# Notebook: a minibinder against the exposed strands of S-adenosylmethionine synthase

The target was S-adenosylmethionine synthase from a eukaryote, possibly one domain of it, the enzyme that makes S-adenosylmethionine from methionine and ATP. The binder was a 64-residue minibinder. Every structure and every outcome below was computed from predicted interfaces; nothing was measured, and whether any of these designs binds is unknown.

Target sequence: MSANGVNGTGRHYNEGTFLFTSESVGEGHPDKIADQVSDAILDACLAEDPLSKVACETATKTGMIMVFGEITTKAKLDYQKVVRKAVQDIGYDDSSKGFDYKTLNLLVAIEEQSPDIAQGLHYEQALEQLGAGDQGIMFGYATDETPELFPLTLLFAHKLNAAMSAARRDGSLPWLRPDTKTQVTIEYKHDNGAVIPLRVDTVVVSAQHSEQITTEQLRKEIKEKIIQKVIPEKYLDDKTIYHVSNVQSLVSTAAANPSTDPALWPLHHRWSPG

Starting binder sequence: GINLDKEDPEVRRIIIEFLRRAAKAKSDEEMERIGEEVAKKSKNAESLAAWFKMLVADGLHVKV

The predicted pose of the binder on its target:
Amino acid sequence: MSANGVNGTGRHYNEGTFLFTSESVGEGHPDKIADQVSDAILDACLAEDPLSKVACETATKTGMIMVFGEITTKAKLDYQKVVRKAVQDIGYDDSSKGFDYKTLNLLVAIEEQSPDIAQGLHYEQALEQLGAGDQGIMFGYATDETPELFPLTLLFAHKLNAAMSAARRDGSLPWLRPDTKTQVTIEYKHDNGAVIPLRVDTVVVSAQHSEQITTEQLRKEIKEKIIQKVIPEKYLDDKTIYHVSNVQSLVSTAAANPSTDPALWPLHHRWSPG
Amino acid sequence: GINLDKEDPEVRRIIIEFLRRAAKAKSDEEMERIGEEVAKKSKNAESLAAWFKMLVADGLHVKV
Repeated sequence: MSANGVNGTGRHYNEGTFLFTSESVGEGHPDKIADQVSDAILDACLAEDPLSKVACETATKTGMIMVFGEITTKAKLDYQKVVRKAVQDIGYDDSSKGFDYKTLNLLVAIEEQSPDIAQGLHYEQALEQLGAGDQGIMFGYATDETPELFPLTLLFAHKLNAAMSAARRDGSLPWLRPDTKTQVTIEYKHDNGAVIPLRVDTVVVSAQHSEQITTEQLRKEIKEKIIQKVIPEKYLDDKTIYHVSNVQSLVSTAAANPSTDPALWPLHHRWSPG
Repeated sequence: GINLDKEDPEVRRIIIEFLRRAAKAKSDEEMERIGEEVAKKSKNAESLAAWFKMLVADGLHVKV
């Protein structure tokens, strides 16, 4: 159920308006795990050798992280330590969360080269759509809707994930786990070249959570403590659609994450990878 | 974990090729086909193809 795009929710367009959607992922989402691991390796290389050339990519699967590519550096990295620290910092510290920095399998398939080896082909890390890793920037047009000239849909999607991460870390919602994804759809109108946000049409939140909380409690707590705190009430109304569900985590096993329910994936296809 | 950079360089290159092509695949079926094709470059093709297929079944996700 990645149910439908905005049109499939029973909404019809008001005359002269349109709907626009942005999505964002939290730090425990596979795209962000991959980004943070690759960044940690890059940072570790540059800390010892500022002239490092790092084309390192990351793949994940249940219980495993794989790092691969080519690195030219004088640095001597302990990949186990670097990668496991990055995963620990994300918050994956127990198998019941679907990933555990202490027990995950790390596969390293990196071609290391000395800087003294001239011109060997270096696989440059594709300039990953780094920050995005997601479909969060669907239409990058400047608007007056935020002080940062940033699409409001994307700003809200980011803030929802950040708020969930903060609530997990400060203990106010201790049942949250690191893997989250959000989508925010806003109804806009054109006004003399400007794009004016009128209301939030739909909010989708997929959140990994512990067995401590039921799906009904998840929906209530996320709506009240996350969505309504992040999104100004002037944009919310009794027609706003909320889809809140658990996440089927790519980094967990079924036994390690019993709270994941595939039938609760929202509308849209599977999560869009970076 | 396993560190393959100290092992057979040919196997390491085959794994890298699989992962890079899988990152561009549009379906799990396509990833599986890529795994079978790439594994044929190894003298242990059957075992490697089975391992790639298991990675896909276990939810392989490669950052593009």

## The target site and the starting interface

The site combined target strands, spanning roughly Ala55 to Glu70 and Leu107 to Glu111, with a short helical patch around Pro30 to Asp35. It offered greasy surface (Phe68, Leu107, Met64), acidic side chains (Asp31, Asp35, Glu70, Glu111) and one prominent basic residue, Lys61.

The starting binder met it with three regions. Its N-terminal loop paired backbone with target Leu106 and Val108. On helix 1, binder Ile16 and Leu19 lay against target Phe68, while binder Arg12 and Arg20 formed salt bridges with target Glu111 and Glu70. On helix 3 and the C-terminal strand, binder Trp51 covered target Leu107, binder Asp58 paired with target Lys61, and binder His61, Val62 and Lys63 ran along the target's strand edge.

Each candidate carried two substitutions and was compared with the best design so far, which it replaced only if it ranked higher.

## The N-terminal loop and the Lys61 contact

The first candidate combined glycine 1 to phenylalanine with leucine 60 to phenylalanine. It scored far below the starting design, which stayed in place. Binder Gly1 had only grazed target Gln80, Arg84, Asn105 and Leu106, and binder Leu60 had made similarly light contact near target Lys61. The variant had no dependable predicted placement, so its new contacts could not be read. One possible reason is that two bulky rings were hard to fit where small or light contacts had sufficed.

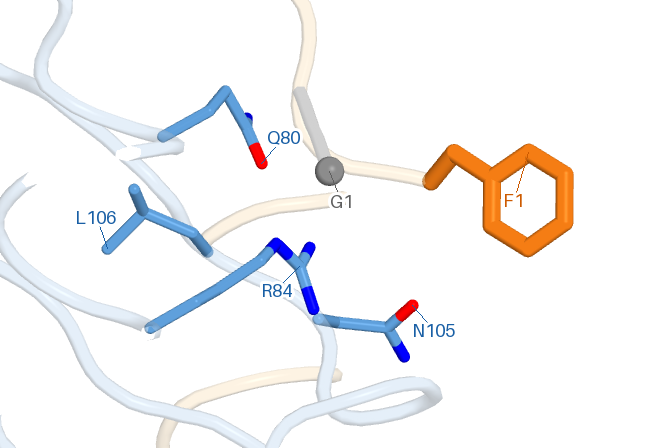
Close-up of glycine 1 to phenylalanine, with the variant laid onto the earlier design's pose: old side chain gray, new one orange, and target residues Gln80, Arg84, Asn105 and Leu106 blue. In every panel, a dashed line is a polar contact in that particular model; the text follows the consensus of the predictions, so the two can differ.

The next candidate paired lysine 6 to phenylalanine, in the same loop, with aspartate 58 to glutamate on helix 3. It scored above the starting design and became the best design so far. Lys6 had no steady target contact, whereas Phe6 lay against target Leu107, a plausible gain from placing a nonpolar ring on a nonpolar residue. Glu58 kept the salt bridge with target Lys61 but lost the hydrogen bonds to target Thr62. The pose also shifted: binder Arg13 reached target Glu111, while Ile2 and Leu4 lost contacts. The contributions of the two substitutions could not be separated.

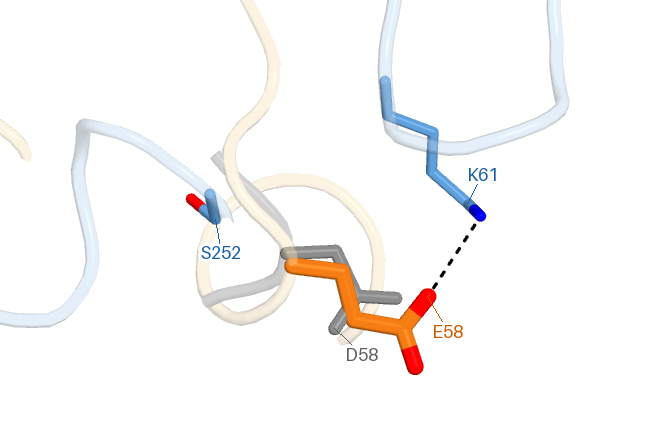
Close-up of aspartate 58 to glutamate, with target residues Lys61 and Ser252.

## The aromatic contact, the strand and helix 1

Tryptophan 51 to histidine, on helix 3, was then tried with histidine 61 to serine, on the C-terminal strand. The pair was predicted to be severely damaging, and the best design so far was retained. Trp51 had covered target Leu107; His61 had rested on target Pro30, hydrogen-bonded to target Asp31 and paired backbone with target Thr60. No reliable pose showed what replaced these contacts. Both new side chains were smaller, which may have left target surface uncovered.

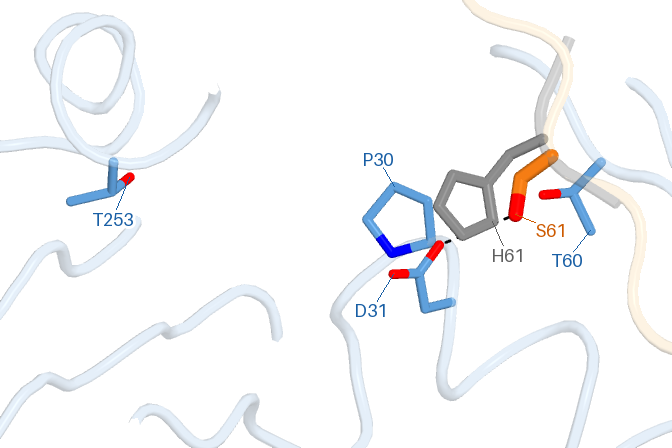
Close-up of histidine 61 to serine, with target residues Pro30, Asp31, Thr60 and Thr253.

Leucine 19 to phenylalanine, on helix 1, came with leucine 60 to glutamine in the loop before the strand. This candidate was predicted to weaken binding by a large margin and was not carried forward. Leu19 had packed against target Phe68, and Leu60 had made only light contacts. The predicted complex was too uncertain to show the new arrangement. The larger ring at position 19 may have fitted poorly, but the polar change at position 60 could equally have contributed.

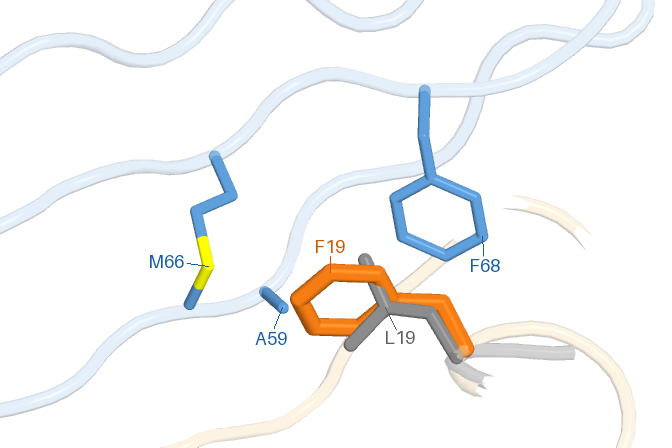
Close-up of leucine 19 to phenylalanine, with the variant laid onto the earlier design's pose and target residues Ala59, Met66 and Phe68.

The following candidate joined arginine 13 to isoleucine, on helix 1, with glutamate 58 back to aspartate. It was predicted to be tolerated, with essentially no change in rank, so the best design so far stood. Arg13 had packed on target Glu111; Ile13 made only slight contact there, while neighboring binder Arg12 gained a salt bridge with the same glutamate. Asp58 kept the salt bridge with target Lys61. The similar result probably reflects that negative charge being preserved, with Arg12 covering for Arg13.

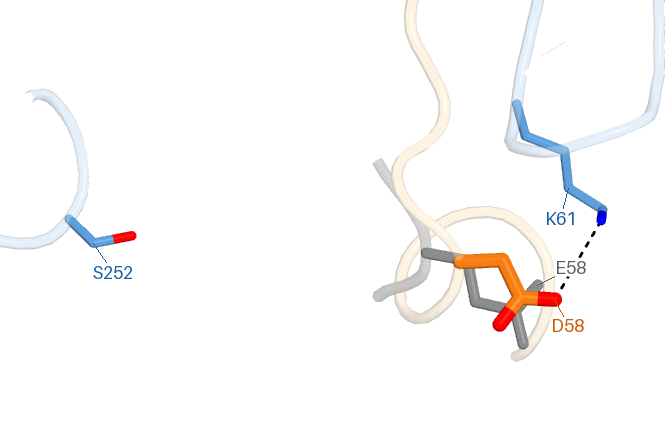
Close-up of glutamate 58 to aspartate, with target residues Lys61 and Ser252.

Position 19 was revisited as leucine to valine, alongside aspartate 28 to valine on helix 2. The candidate scored far below the best design so far, which was kept. Leu19 again supplied the packing on target Phe68, while Asp28 had no steady target contact. The model offered no trustworthy view of the altered interface. Valine is smaller than leucine and phenylalanine is larger, so this position may favor leucine's size, although a different partner accompanied each change.

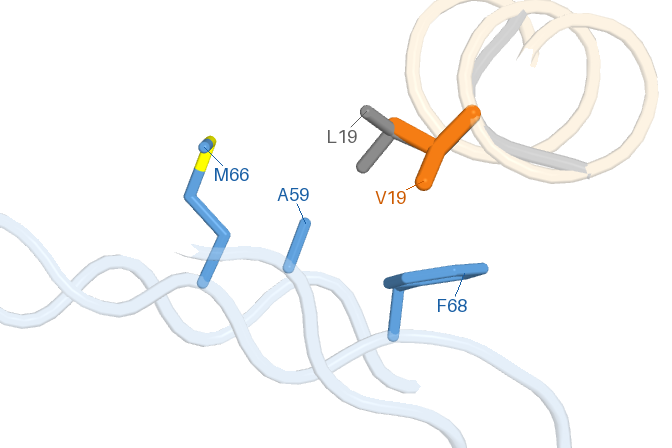
Close-up of leucine 19 to valine, with the variant laid onto the earlier design's pose and target residues Ala59, Met66 and Phe68.

Phenylalanine 6 to leucine was next combined with histidine 61 to leucine. The result was predicted to be strongly damaging, and neither substitution was carried forward. Phe6 had packed on target Leu107, and His61 had combined packing on target Pro30 with a hydrogen bond to target Asp31. The new contacts could not be resolved with confidence. Leucine's side chain cannot hydrogen-bond, so losing the polar contact at position 61 is one likely contributor.

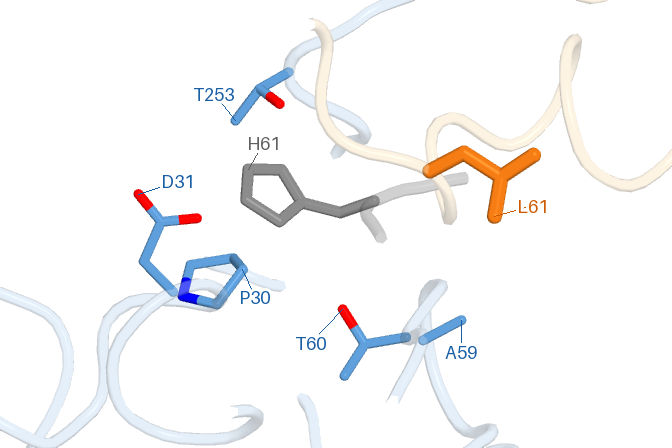
Close-up of histidine 61 to leucine, with the variant laid onto the earlier design's pose and target residues Pro30, Asp31, Ala59, Thr60 and Thr253.

Another candidate joined glutamate 58 to aspartate with histidine 61 to tyrosine. It was predicted to strengthen binding and became the best design so far. Tyr61 packed on both target Pro30 and Asp31 while keeping the hydrogen bond to Asp31 and the backbone pairing with target Thr60. Asp58 retained its salt bridge with target Lys61 and regained hydrogen bonds with Thr62. Binder Lys63 also gained a salt bridge with Asp31, though Arg13 lost its contact with Glu111. Tyrosine's larger, still polar ring probably helped, but its share could not be isolated.

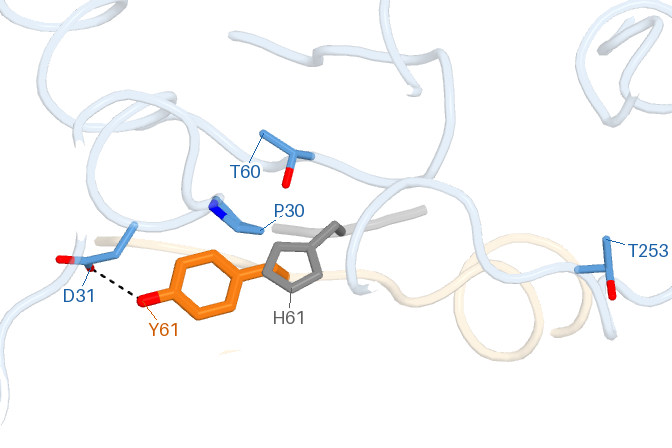
Close-up of histidine 61 to tyrosine, with target residues Pro30, Asp31, Thr60 and Thr253.

## Charge pairs on helices 1 and 3

Asparagine 3 to arginine, in the N-terminal loop, was paired with arginine 20 to methionine on helix 1. The candidate scored far below the best design so far and was set aside. Asn3 had no steady contact, but Arg20 had formed salt bridges with target Glu57 and Glu70. The variant's position on the target was not predicted reliably. Methionine carries no charge, so loss of those salt bridges may explain part of the drop.

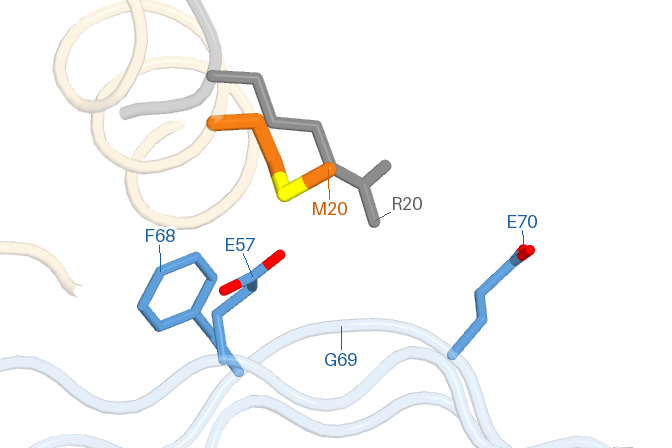
Close-up of arginine 20 to methionine, with target residues Glu57, Phe68, Gly69 and Glu70.

Leucine 4 to valine then accompanied aspartate 58 to lysine. The pair was predicted to be highly damaging, leaving the best design so far unchanged. Leu4 had no steady target contact, whereas Asp58 had joined a salt bridge with target Lys61 to hydrogen bonds with Thr62. The new interface could not be placed confidently. Lysine would have set positive charge against positive charge, a probable source of trouble.

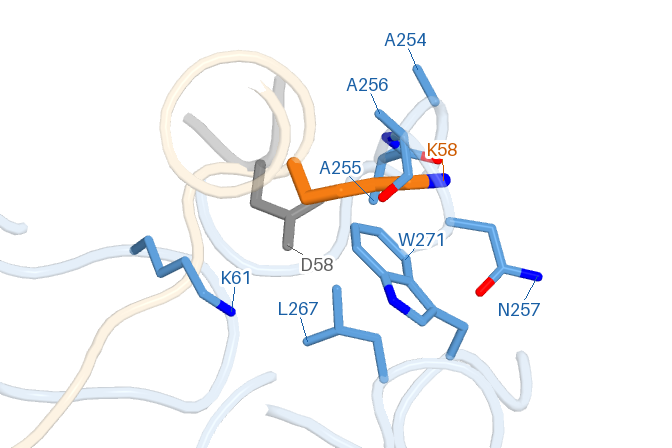
Close-up of aspartate 58 to lysine, with the variant laid onto the earlier design's pose and target residues Lys61, Ala254, Ala255, Ala256, Asn257, Leu267 and Trp271.

Isoleucine 2 to tyrosine was tested with aspartate 58 to phenylalanine. This, too, was predicted to weaken binding greatly, and the best design so far remained. Ile2 lacked a steady contact by this stage, while Asp58 still held target Lys61. No settled pose revealed what Phe58 touched. Phenylalanine could not supply the negative charge, a likely but unisolated cause.

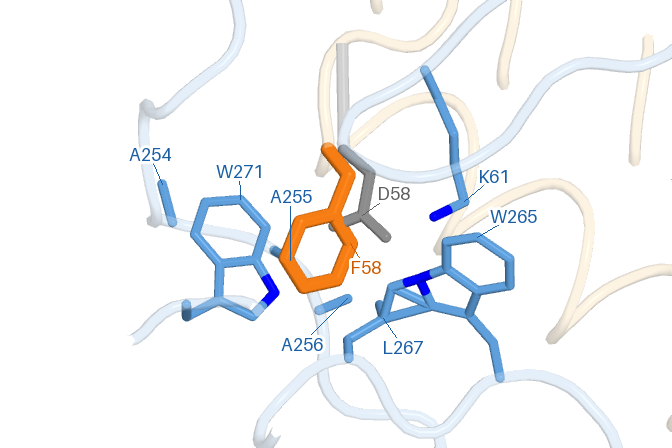
Close-up of aspartate 58 to phenylalanine, with the variant laid onto the earlier design's pose and target residues Lys61, Ala254, Ala255, Ala256, Trp265, Leu267 and Trp271.

The next candidate changed arginine 12 to lysine and tryptophan 51 to phenylalanine. It was predicted to be advantageous and became the best design so far. Lys12 kept packing on target Ala109 but lost Arg12's side-chain hydrogen bond to the backbone of target Val108. Phe51, like Trp51, packed on target Met64 and Leu107. The pose shifted, bringing binder Ile16 onto target Gly69 and Glu111 and Met54 onto Lys61. A smaller ring may have allowed this closer fit, but the two substitutions were not tested apart.

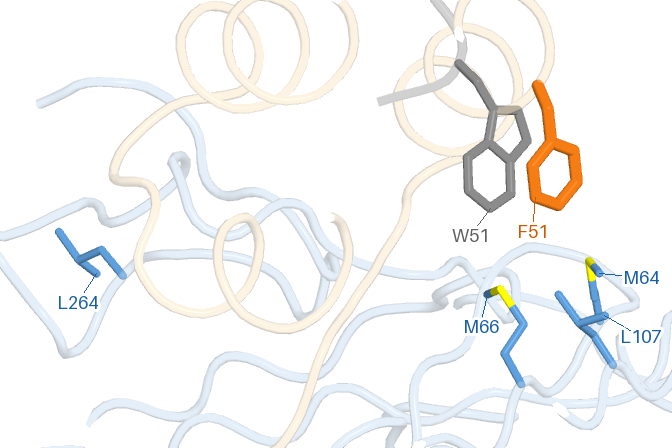
Close-up of tryptophan 51 to phenylalanine, with target residues Met64, Met66, Leu107 and Leu264.

## The strand end and the charged edge

Aspartate 28 to glutamate, on helix 2, came with valine 64 to leucine at the C-terminus. The candidate was predicted to be neutral, and the best design so far was kept. Neither residue 28 side chain made steady target contact. Leu64 kept Val64's packing on target Glu57 and added Phe68, but this extra contact brought no clear predicted gain.

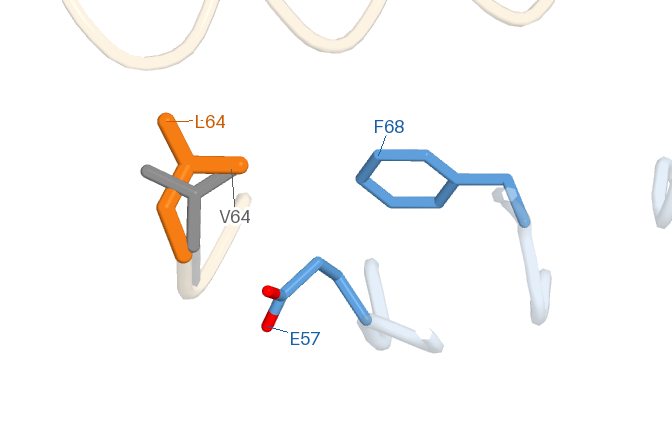
Close-up of valine 64 to leucine, with the old binder laid onto the new pose and target residues Glu57 and Phe68.

Arginine 20 to isoleucine was combined with phenylalanine 51 to isoleucine. The candidate scored far below the best design so far and was not adopted. Arg20 had packed on target Phe68 and paired with Glu70; Phe51 had packed on Met64 and Leu107. The altered complex had no firm predicted geometry. Isoleucine lacks both arginine's charge and phenylalanine's ring, so either loss may have mattered.

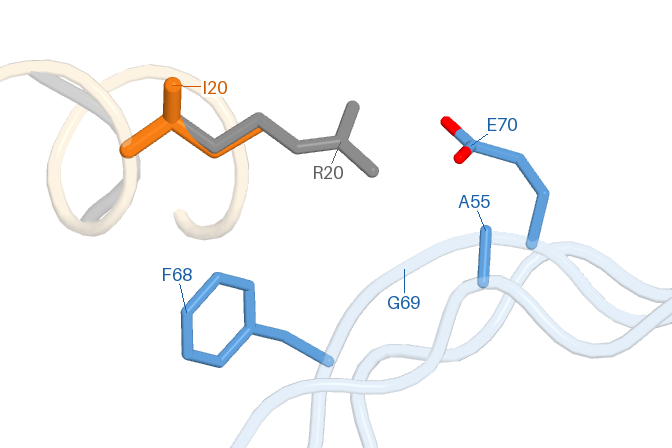
Close-up of arginine 20 to isoleucine, with the variant laid onto the earlier design's pose and target residues Ala55, Phe68, Gly69 and Glu70.

Finally, aspartate 58 to glutamine was tried with lysine 63 to valine on the C-terminal strand. The pair was predicted to be severely damaging, and the best design so far stood. Asp58 had held target Lys61, and Lys63 had formed salt bridges with target Asp31 and Asp35 beside its backbone pairing with Thr58. Replacement contacts could not be judged. Both new side chains are uncharged, so lost charge pairing is a reasonable inference, without assigning blame to either one.

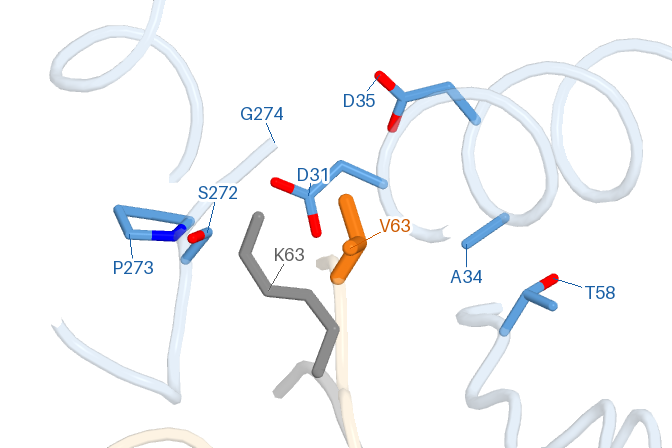
Close-up of lysine 63 to valine, with target residues Asp31, Ala34, Asp35, Thr58, Ser272, Pro273 and Gly274.

The overall best was therefore the candidate with Lys12 and Phe51, which also carried Phe6 and Tyr61 from earlier rounds. Position 58 had returned to its original aspartate. This design ranked far above the starting one, and its interface was predicted with confidence.

Final binder sequence: GINLDFEDPEVKRIIIEFLRRAAKAKSDEEMERIGEEVAKKSKNAESLAAFFKMLVADGLYVKV

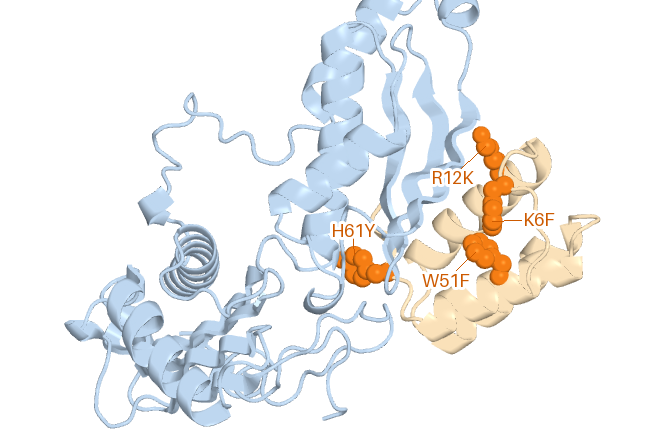
The whole final complex, with the target pale blue, the binder pale orange, and the side chains that differ from the starting design shown as orange spheres.

## What this target wants from a binder

The predictions favored a binder that matched greasy surface with well-sized nonpolar side chains and answered charge with opposite charge. Because every candidate changed two residues, these lessons remain provisional.

Binder position 58 favored a negative side chain facing target Lys61: aspartate and glutamate both appeared in well-ranked designs, while lysine, phenylalanine and glutamine appeared only in poor ones. Arginine 20 suited acidic Glu70, and lysine 63 suited Asp31 and Asp35; uncharged replacements at either position accompanied large predicted losses.

Position 51 favored an aromatic ring over Met64 and Leu107, with phenylalanine or tryptophan preferable to histidine or isoleucine. Position 19 favored leucine against Phe68 over phenylalanine or valine. Position 61 favored tyrosine, with histidine also workable, near Pro30 and Asp31; serine and leucine fared poorly. Phenylalanine 6 was a promising partner for Leu107.

Positions 13, 28 and 64 looked more forgiving of the conservative or peripheral changes tried, although valine at position 28 appeared in a failed pair. The predictions advised against removing charge at the salt bridges, placing positive charge against Lys61, or trading away the aromatic contact at position 51.